The target is a nonstructural protein, or possibly one domain of it.

Target sequence: MIYNVYAIDDLKTTYLSPALAPSHAAAIRDFKLAYAQPGTPLHECPEDFRLVLLGTYDNSNGKLSACELEVIFDGKNLNAGEDAR

Starting nanobody, numbered sequentially along its chain: QVQLVESGGGLVQAGGSLRLSCAASGRTSSIYAMGWFRQAPGKEREFVAAIRWSDGTTYYADSVKGRFTISRDNAKNTVYLQMNSLKPEDTAVYYCAASLVIGFFNPDEEMYQYWGQGTQVTVSS

Predicted complex (target, then binder):
């Protein structure tokens, strides 16, 4: 299967460990779930983080392909759609 | 190369509890995460819970959060799903799954390479 390869970029330190997801939508949902974890830098300072596409990985043959890095979701937008309750 | 065997399904009254087990065998050292999925009649299979093998980090679908608990026994290569406060809408075939690929929380079934046979859970009103 071909997976997309993502990393969370912490603008105050470095890119975090890469991880696989089957689509941009899945990766964005997972990024939002990571944001929901209290007591983490992402939760406390979401504006310091971005979800970045790095490339693709095909686990059937081990082929890793890089892409031009692309910001898929900016952490400053993690609470933009939340209700003001 | 990984075999998963589920047990613990059955019929239970609403408000009751049930514990599912999934024993993993074979090349289990490569497992990154274990999870539970379920499929109700006429519905798509949906994520229930996952546990990361290395540190025990858990993640739950919103529909089961606070009622279900996923846990593991490293010595037995076994994961459990403790299901409390069961509702008729929890009626489904429950599948154990193993992921060999590193994801964030692994709630998507595409992240899982090995699947158990499924065990029926029926919650009567």
């Amino acid at each position: 299967m071909i997976y997309n390869v993502y990393a969370i970029d912490d603008l105050k330190t470095t890119y975090l460990s890469p991880a696989l997801a089957p689509s941009h939508a899945a990766a964005i949902r997972d990024f939002k779930l990571a944001y929901a974890q209290p007591g983490t830098p992402l939760h406390e300072c979401p504006e310091d983080f971005r979800l970045v596409l790095l490339g693709t990985y095909d686990n059937s043959n081990g082929k890793l392909s890089a892409c031009e890095l692309e910001v898929i979701f900016d952490g400053k937008n993690l609470n933009a759609g939340e209700d003001a309750r | 190369q990984v075999q998963l065997v589920e047990s613990g399904g059955g019929l239970v009254q609403a408000g009751g509890s049930l514990r599912l087990s999934c024993a993993a065998s074979g090349r289990t050292s490569s497992i990154y995460a274990m999870g539970w999925f379920r499929q109700a009649p006429g519905k798509e299979r949906e994520f229930v819970a996952a546990i990361r093998w290395s540190d025990g980090t858990t993640y739950y679908a919103d529909s089961v959060k606070g009622r279900f608990t996923i846990s593991r026994d490293n010595a037995k290569n076994t994961v459990y799903l403790q299901m409390n406060s069961l509702k008729p809408e929890d009626t489904a075939v429950y599948y154990c799954a193993a992921s060999l690929v590193i994801g964030f929380f692994n709630p998507d079934e595409e992240m899982y390479q090995y699947w158990g046979q499924g065990t029926q859970v029926t919650v009567s009103s």

Every structure and binding outcome here is computed rather than measured.

Problem: Round 1 pairs S99→N with Q113→D in the binder's CDR3 loop. Judging by predicted binding, do we keep them, cut them or shrug?

Solution: Cut; predicted binding falls sharply from the baseline, our best design so far. S99 has no steady target contact, while Q113 hydrogen-bonds to target Y3. The variant cannot be placed reliably, so neither edit can be singled out.

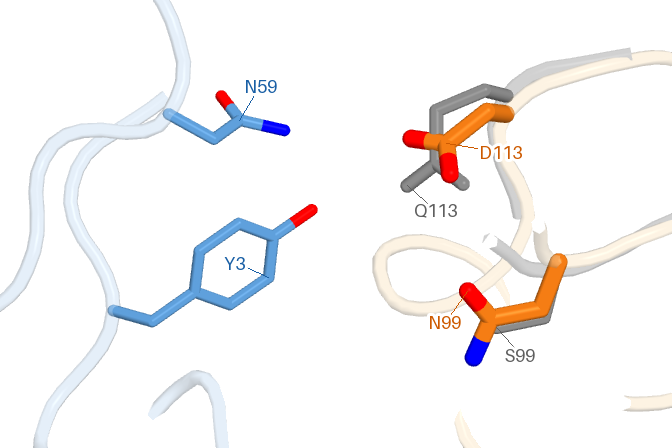
Q113→D and S99→N overlaid on the baseline pose near target Y3 and N59, with old side chains gray, new ones orange and target residues blue. These views use one predicted model apiece and draw its polar contacts as dashes; only those that persist from model to model count as bonds in the text.

Problem: Is the F105→D variant likely to gain or lose affinity?

Solution: Likely to lose a great deal, with no dependable pose. Binder F105 lies against D30, L33 and A34 on a target helix. Aspartate probably fails to cover this largely nonpolar patch, and would bring a negative charge near D30.

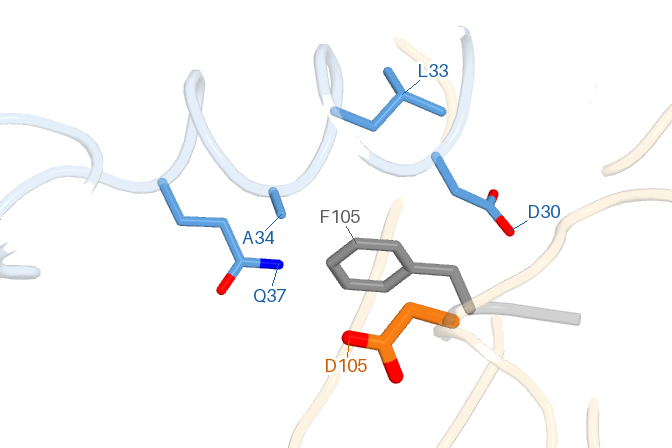
F105→D beside target D30, L33 and A34.

Problem: Are I102→L and F105→L together predicted to strengthen or weaken binding?

Solution: Predicted to weaken it greatly. Binder I102 makes a backbone-to-backbone hydrogen bond with L20 in a target strand, and F105 covers the helix. Both edits preserve hydrophobicity, yet the model finds no convincing complex. Shape may matter, though either edit could be responsible.

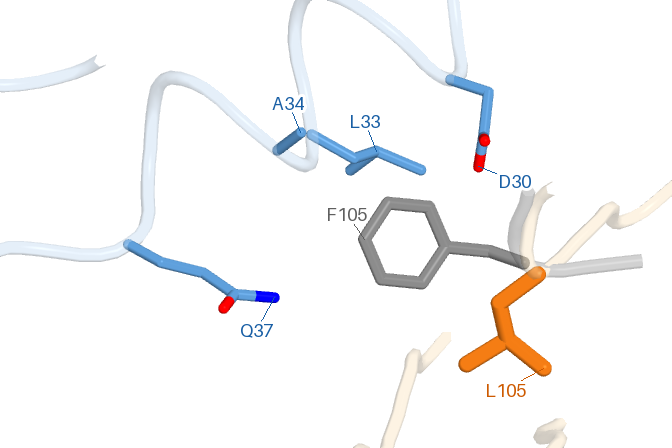
F105→L beside target D30, L33 and A34.

Problem: Suppose we are considering ordering F104→W. Should we expect it to bind better or worse than the baseline?

Solution: Better; predicted binding improves, and this becomes the baseline. Binder F104 sits among target strand residues Y6, I8 and A19 and helix residue D30. Tryptophan keeps these neighbors and also reaches target L51, suggesting that its larger ring fills the mostly hydrophobic pocket more completely.

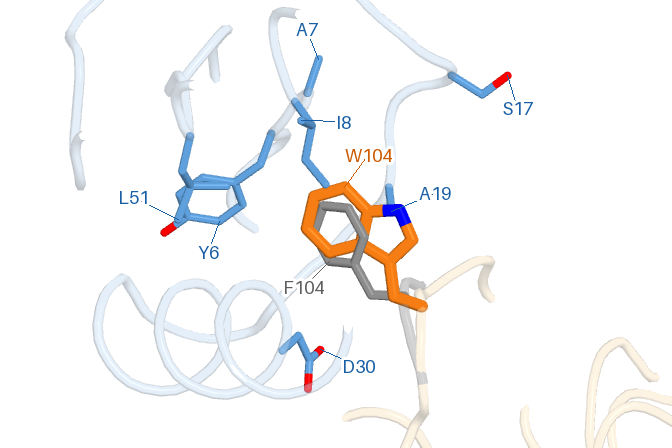
F104→W among target Y6, I8, A19, D30 and L51.

Problem: What is the call on Y59→E, I102→V and D108→W together: keep or cut?

Solution: Cut; modelled binding is far worse. In the baseline, Y59 in the binder's CDR2 touches target L33, I102 bonds to the strand, and D108 forms a salt bridge with target R29. Tryptophan cannot supply that charge pair, and glutamate is an awkward neighbor for leucine, but without a trustworthy pose the cause stays open.

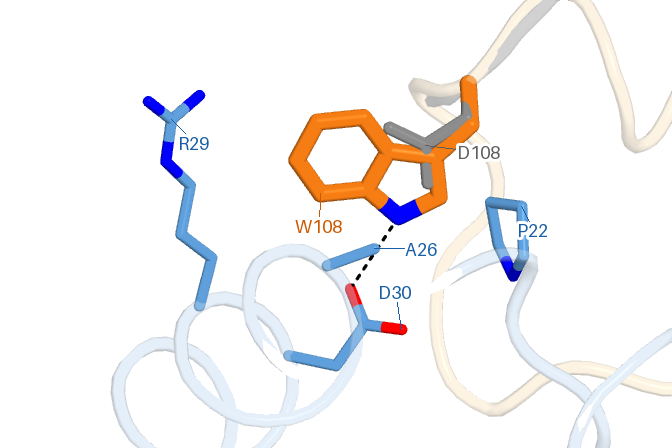
D108→W near target P22, A26, R29 and D30.

Problem: Would you expect D108→Q alone to gain or lose affinity?

Solution: It is expected to lose affinity. Binder D108 rests against target P22 and pairs with R29, while sitting close to the like-charged D30. Glutamine keeps P22 and adds target A26, but loses the salt bridge. The attraction to R29 apparently outweighs any repulsion from D30.

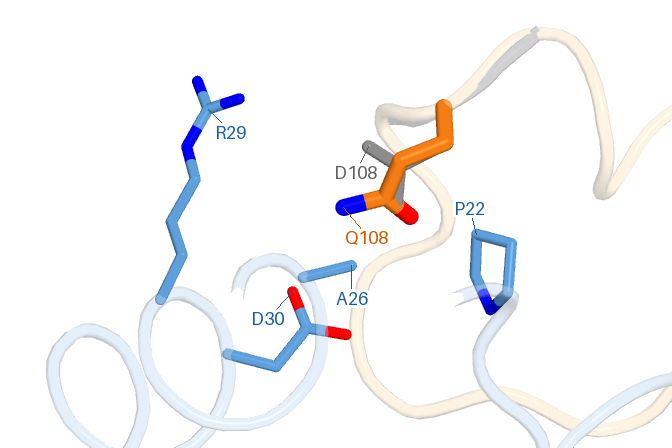
D108→Q near target P22, A26, R29 and D30.

Problem: Does the model predict stronger or weaker binding for G103→H?

Solution: Much weaker, by prediction, and the placement becomes uncertain. Binder G103 only grazes target A19 and L20, but it lies between the strand-bonding I102 and the pocket-filling W104. Histidine may crowd the strand, or disfavor a backbone shape that glycine adopts easily.

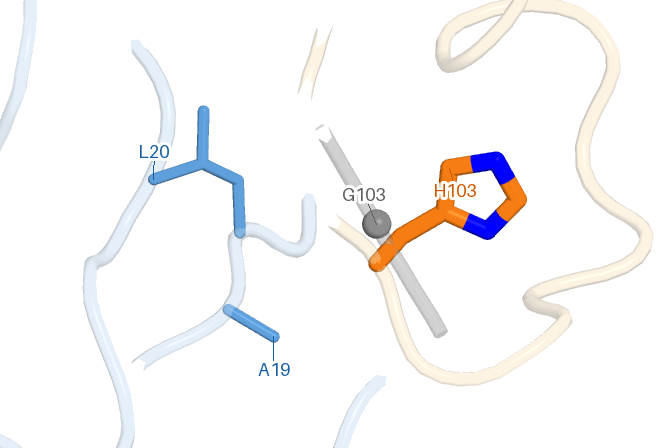
G103→H beside target A19 and L20.

Problem: If we order F105→G, is it predicted to bind better or worse than the baseline?

Solution: Far worse in the prediction, with no reliable pose. Glycine removes the whole side chain that covers target D30, L33 and A34. Because it adds neither charge nor bulk, the result suggests that the ring itself contributes, through contact or by steadying the loop.

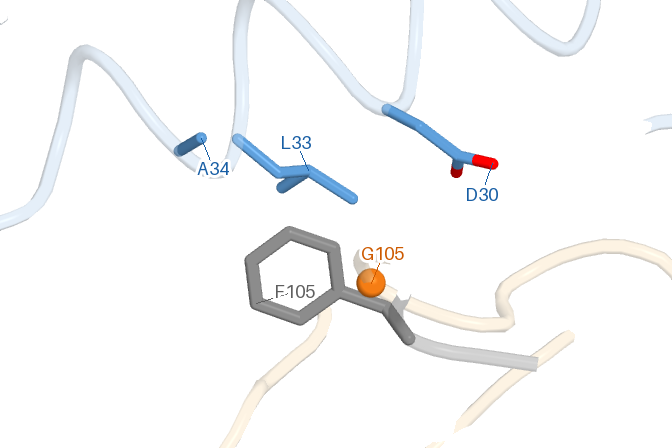
F105→G beside target D30, L33 and A34.

Problem: The next round combines I102→G, W104→F and Q113→D. Keep or cut?

Solution: Cut; computed binding drops steeply and the pose is unresolved. Returning to F104 reverses the favorable pocket edit, glycine may loosen the backbone that bonds to target L20, and aspartate may disturb the hydrogen bond to target Y3. Their separate shares are unknown.

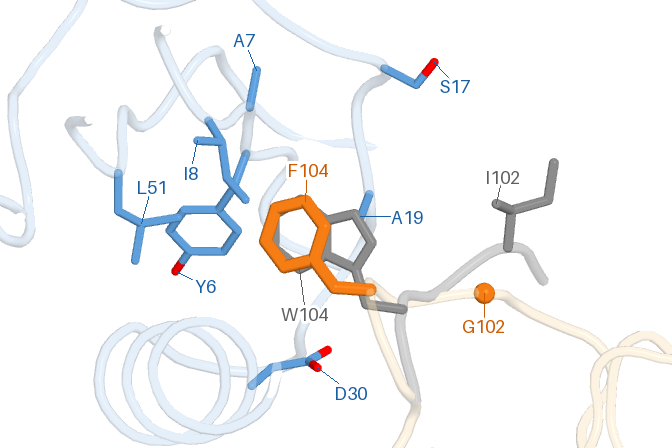
W104→F and I102→G, with target Y6, I8, A19, D30 and L51.

Problem: Assess Y59→E, I102→L and D108→S together. Is affinity likely to rise or fall?

Solution: Likely to fall a long way. These binder positions contact target L33, L20 and R29 respectively, and serine gives up the charge that pairs with R29. No credible complex emerges to show which change matters most.

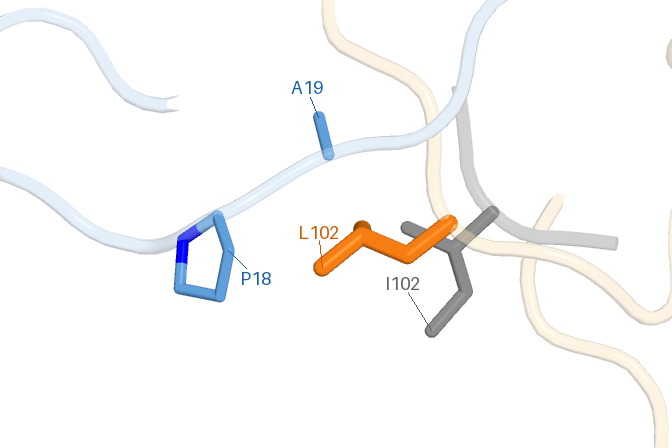
I102→L near target P18 and A19.

Problem: Is M111→L predicted to strengthen or weaken binding?

Solution: Predicted to weaken it severely, leaving the binder without a settled position. Binder M111 nestles against target Y3 and L20. Leucine is similarly hydrophobic but branched, so this spot may need methionine's slender, flexible chain.

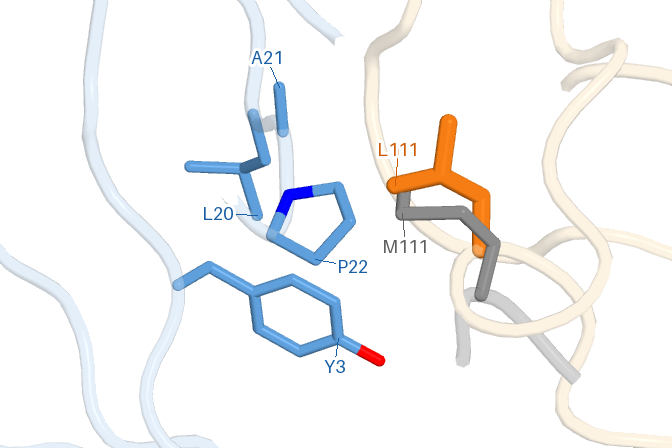
M111→L near target Y3, L20 and P22.

Problem: A candidate order carries F105→W, P107→Y and E110→R. Better or worse than the baseline?

Solution: Predicted binding is much worse. Binder F105 and P107 face the helix, with P107 against target R29. Binder E110 touches target M1 and P22 and makes a backbone-mediated hydrogen bond with Y3. Added bulk or reversed charge could disrupt these contacts, but the pose is too uncertain to tell.

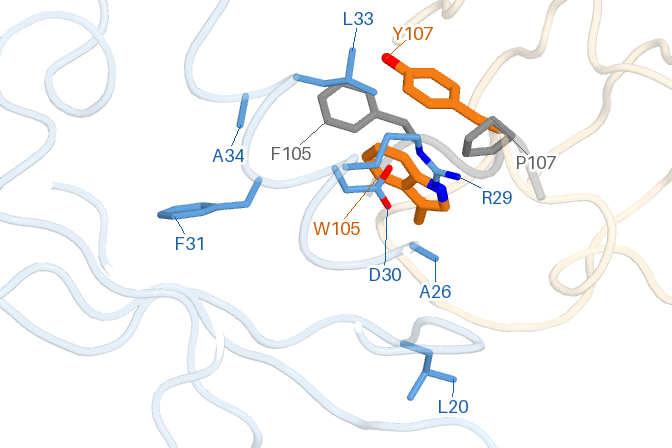
F105→W and P107→Y overlaid on the baseline pose, near target R29, D30, L33 and A34.

Problem: Make the call on V101→L, P107→M and D108→S: keep or cut?

Solution: Keep; predicted binding improves, and all three enter the baseline. Binder L101 retains valine's contacts with target Y3 and L20 but leaves target N59. M107 lies against R29 as proline does, and S108 stays by P22 while replacing the R29 salt bridge with a hydrogen bond. Unlike glutamine, serine thus keeps a polar link to R29.

Elsewhere, binder M111 gains target P22, while binder Y59 loses L33 and Q113 loses its bond to Y3. The loop may have settled into a better fit, but no single edit can take the credit.

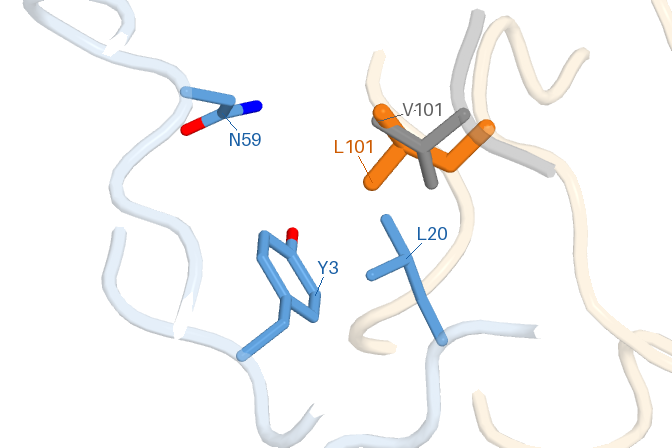
V101→L near target Y3, L20 and N59.

Problem: Is a variant with W104→L, M107→L and E110→D likely to gain or lose affinity?

Solution: Likely to lose it. Binder L104 keeps target I8, A19 and D30 but gives up Y6, A7 and L51, all of which tryptophan reaches in this baseline. L107 keeps R29 and adds L33, and D110 preserves glutamate's contacts. The underfilled pocket is the most plausible cause, although that edit is not isolated.

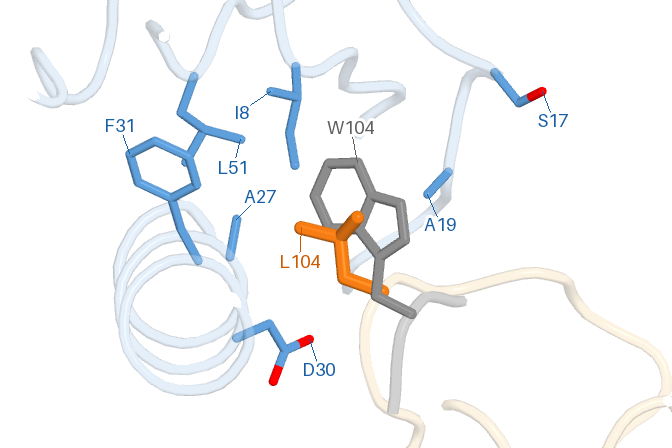
W104→L among target I8, A19, D30 and L51.

Problem: On the current baseline, is F105→G predicted to strengthen or weaken binding?

Solution: Predicted to weaken it, though less drastically than before. This time a pose survives, in which glycine merely brushes target D30 and loses L33 and A34. The rest of this interface may better withstand the missing ring.

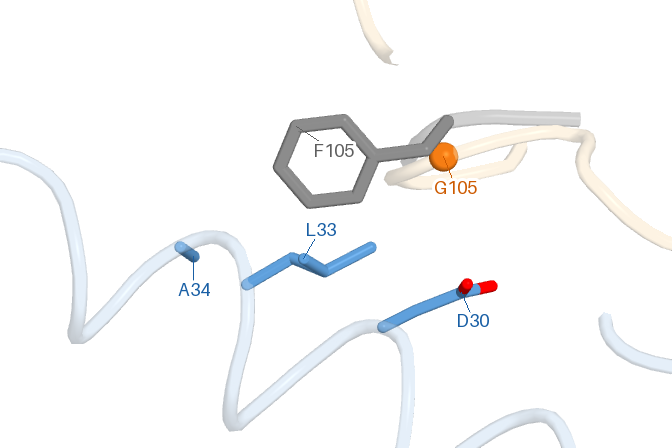
F105→G beside target D30, L33 and A34.

Problem: Before ordering I102→R with S108→D, should we expect better or worse binding than the baseline?

Solution: Better; modelled binding improves, and both edits carry forward. Binder R102 keeps the backbone bond with target L20, and no new contact explains any benefit from arginine. D108 still touches P22 and turns the hydrogen bond with R29 back into a salt bridge, despite nearby D30. That fits the D108→Q result, but the gain belongs to the two edits together.

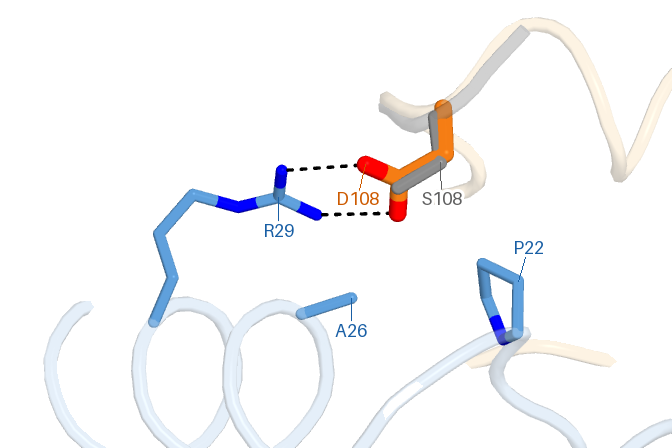
S108→D near target P22, A26 and R29.

Problem: What about F105→Y with M107→Y: keep or cut?

Solution: Cut; predicted binding worsens. Binder Y105 holds target D30 and L33 but loses A34, while Y107 touches R29 and L33, as M107 now does. Binder D108 no longer sits close to D30, yet that apparent relief is not enough. The added hydroxyl at 105 may spoil the fit, though Y107 could also contribute.

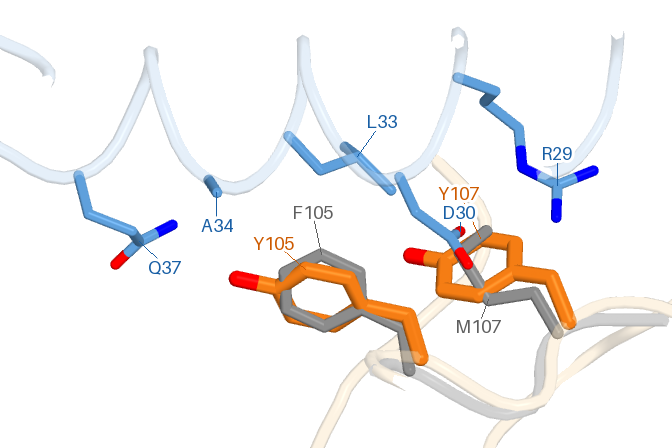
F105→Y and M107→Y near target R29, D30, L33 and A34.

Problem: Is F105→R likely to gain or lose affinity?

Solution: Likely to lose heavily, with no believable pose. Arginine might seem a natural partner for target D30, but binder F105 also covers L33 and A34. With both charges faring badly here, the patch appears to favor a nonpolar ring.

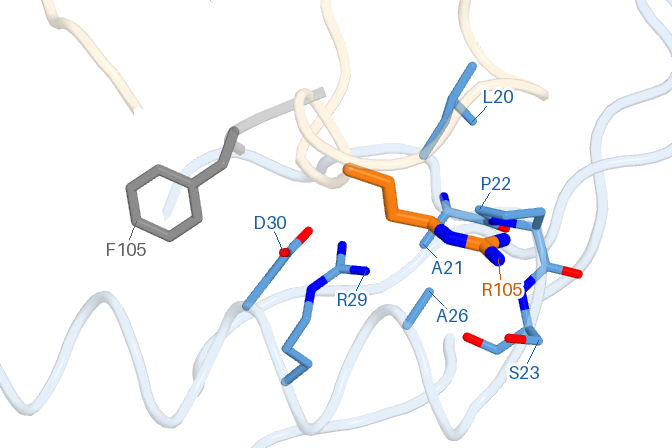
F105→R overlaid on the baseline pose, with target P22, A26, R29 and D30.

The best design overall comes from round 16 and differs from the start by V101→L, I102→R, F104→W and P107→M. Its predicted binding is far better than the starting nanobody's, and its modelled interface is moderately confident.

Final sequence: QVQLVESGGGLVQAGGSLRLSCAASGRTSSIYAMGWFRQAPGKEREFVAAIRWSDGTTYYADSVKGRFTISRDNAKNTVYLQMNSLKPEDTAVYYCAASLLRGWFNMDEEMYQYWGQGTQVTVSS

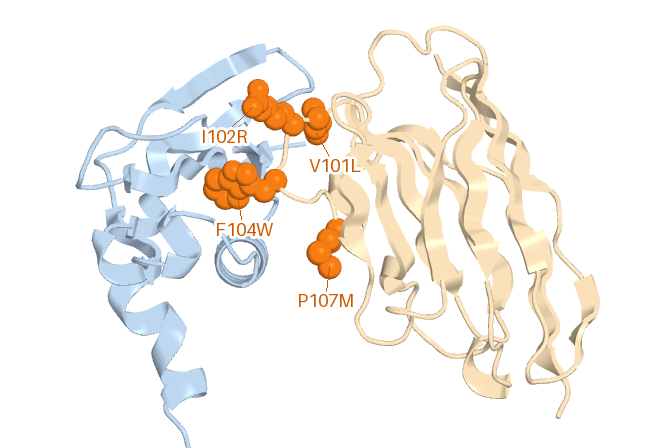
The final complex, with the target pale blue, the binder pale orange and side chains that differ from the start as orange spheres.

The predictions favor a CDR3 that grips both the target's strands and its helix. They prefer a large aromatic at binder 104, with tryptophan filling the pocket of target Y6, A7, I8, A19, D30 and L51, and phenylalanine at 105 over target D30, L33 and A34. Binder 108 does best keeping a polar link to target R29, through aspartate in the best design, with M107 against R29 and L33.

Along the strands, the favored design sets hydrophobic L101 and M111 against target Y3 and L20, bonds the backbone of 102 to L20, and places E110 by M1, Y3 and P22. Glycine remains at 103.

The clearest things to avoid, according to the predictions, are a charged or missing side chain at 105, histidine at 103, glutamine at 108 and leucine at 111. A smaller side chain at 104 also looks unfavorable. Edits tried only in combination remain individually untested.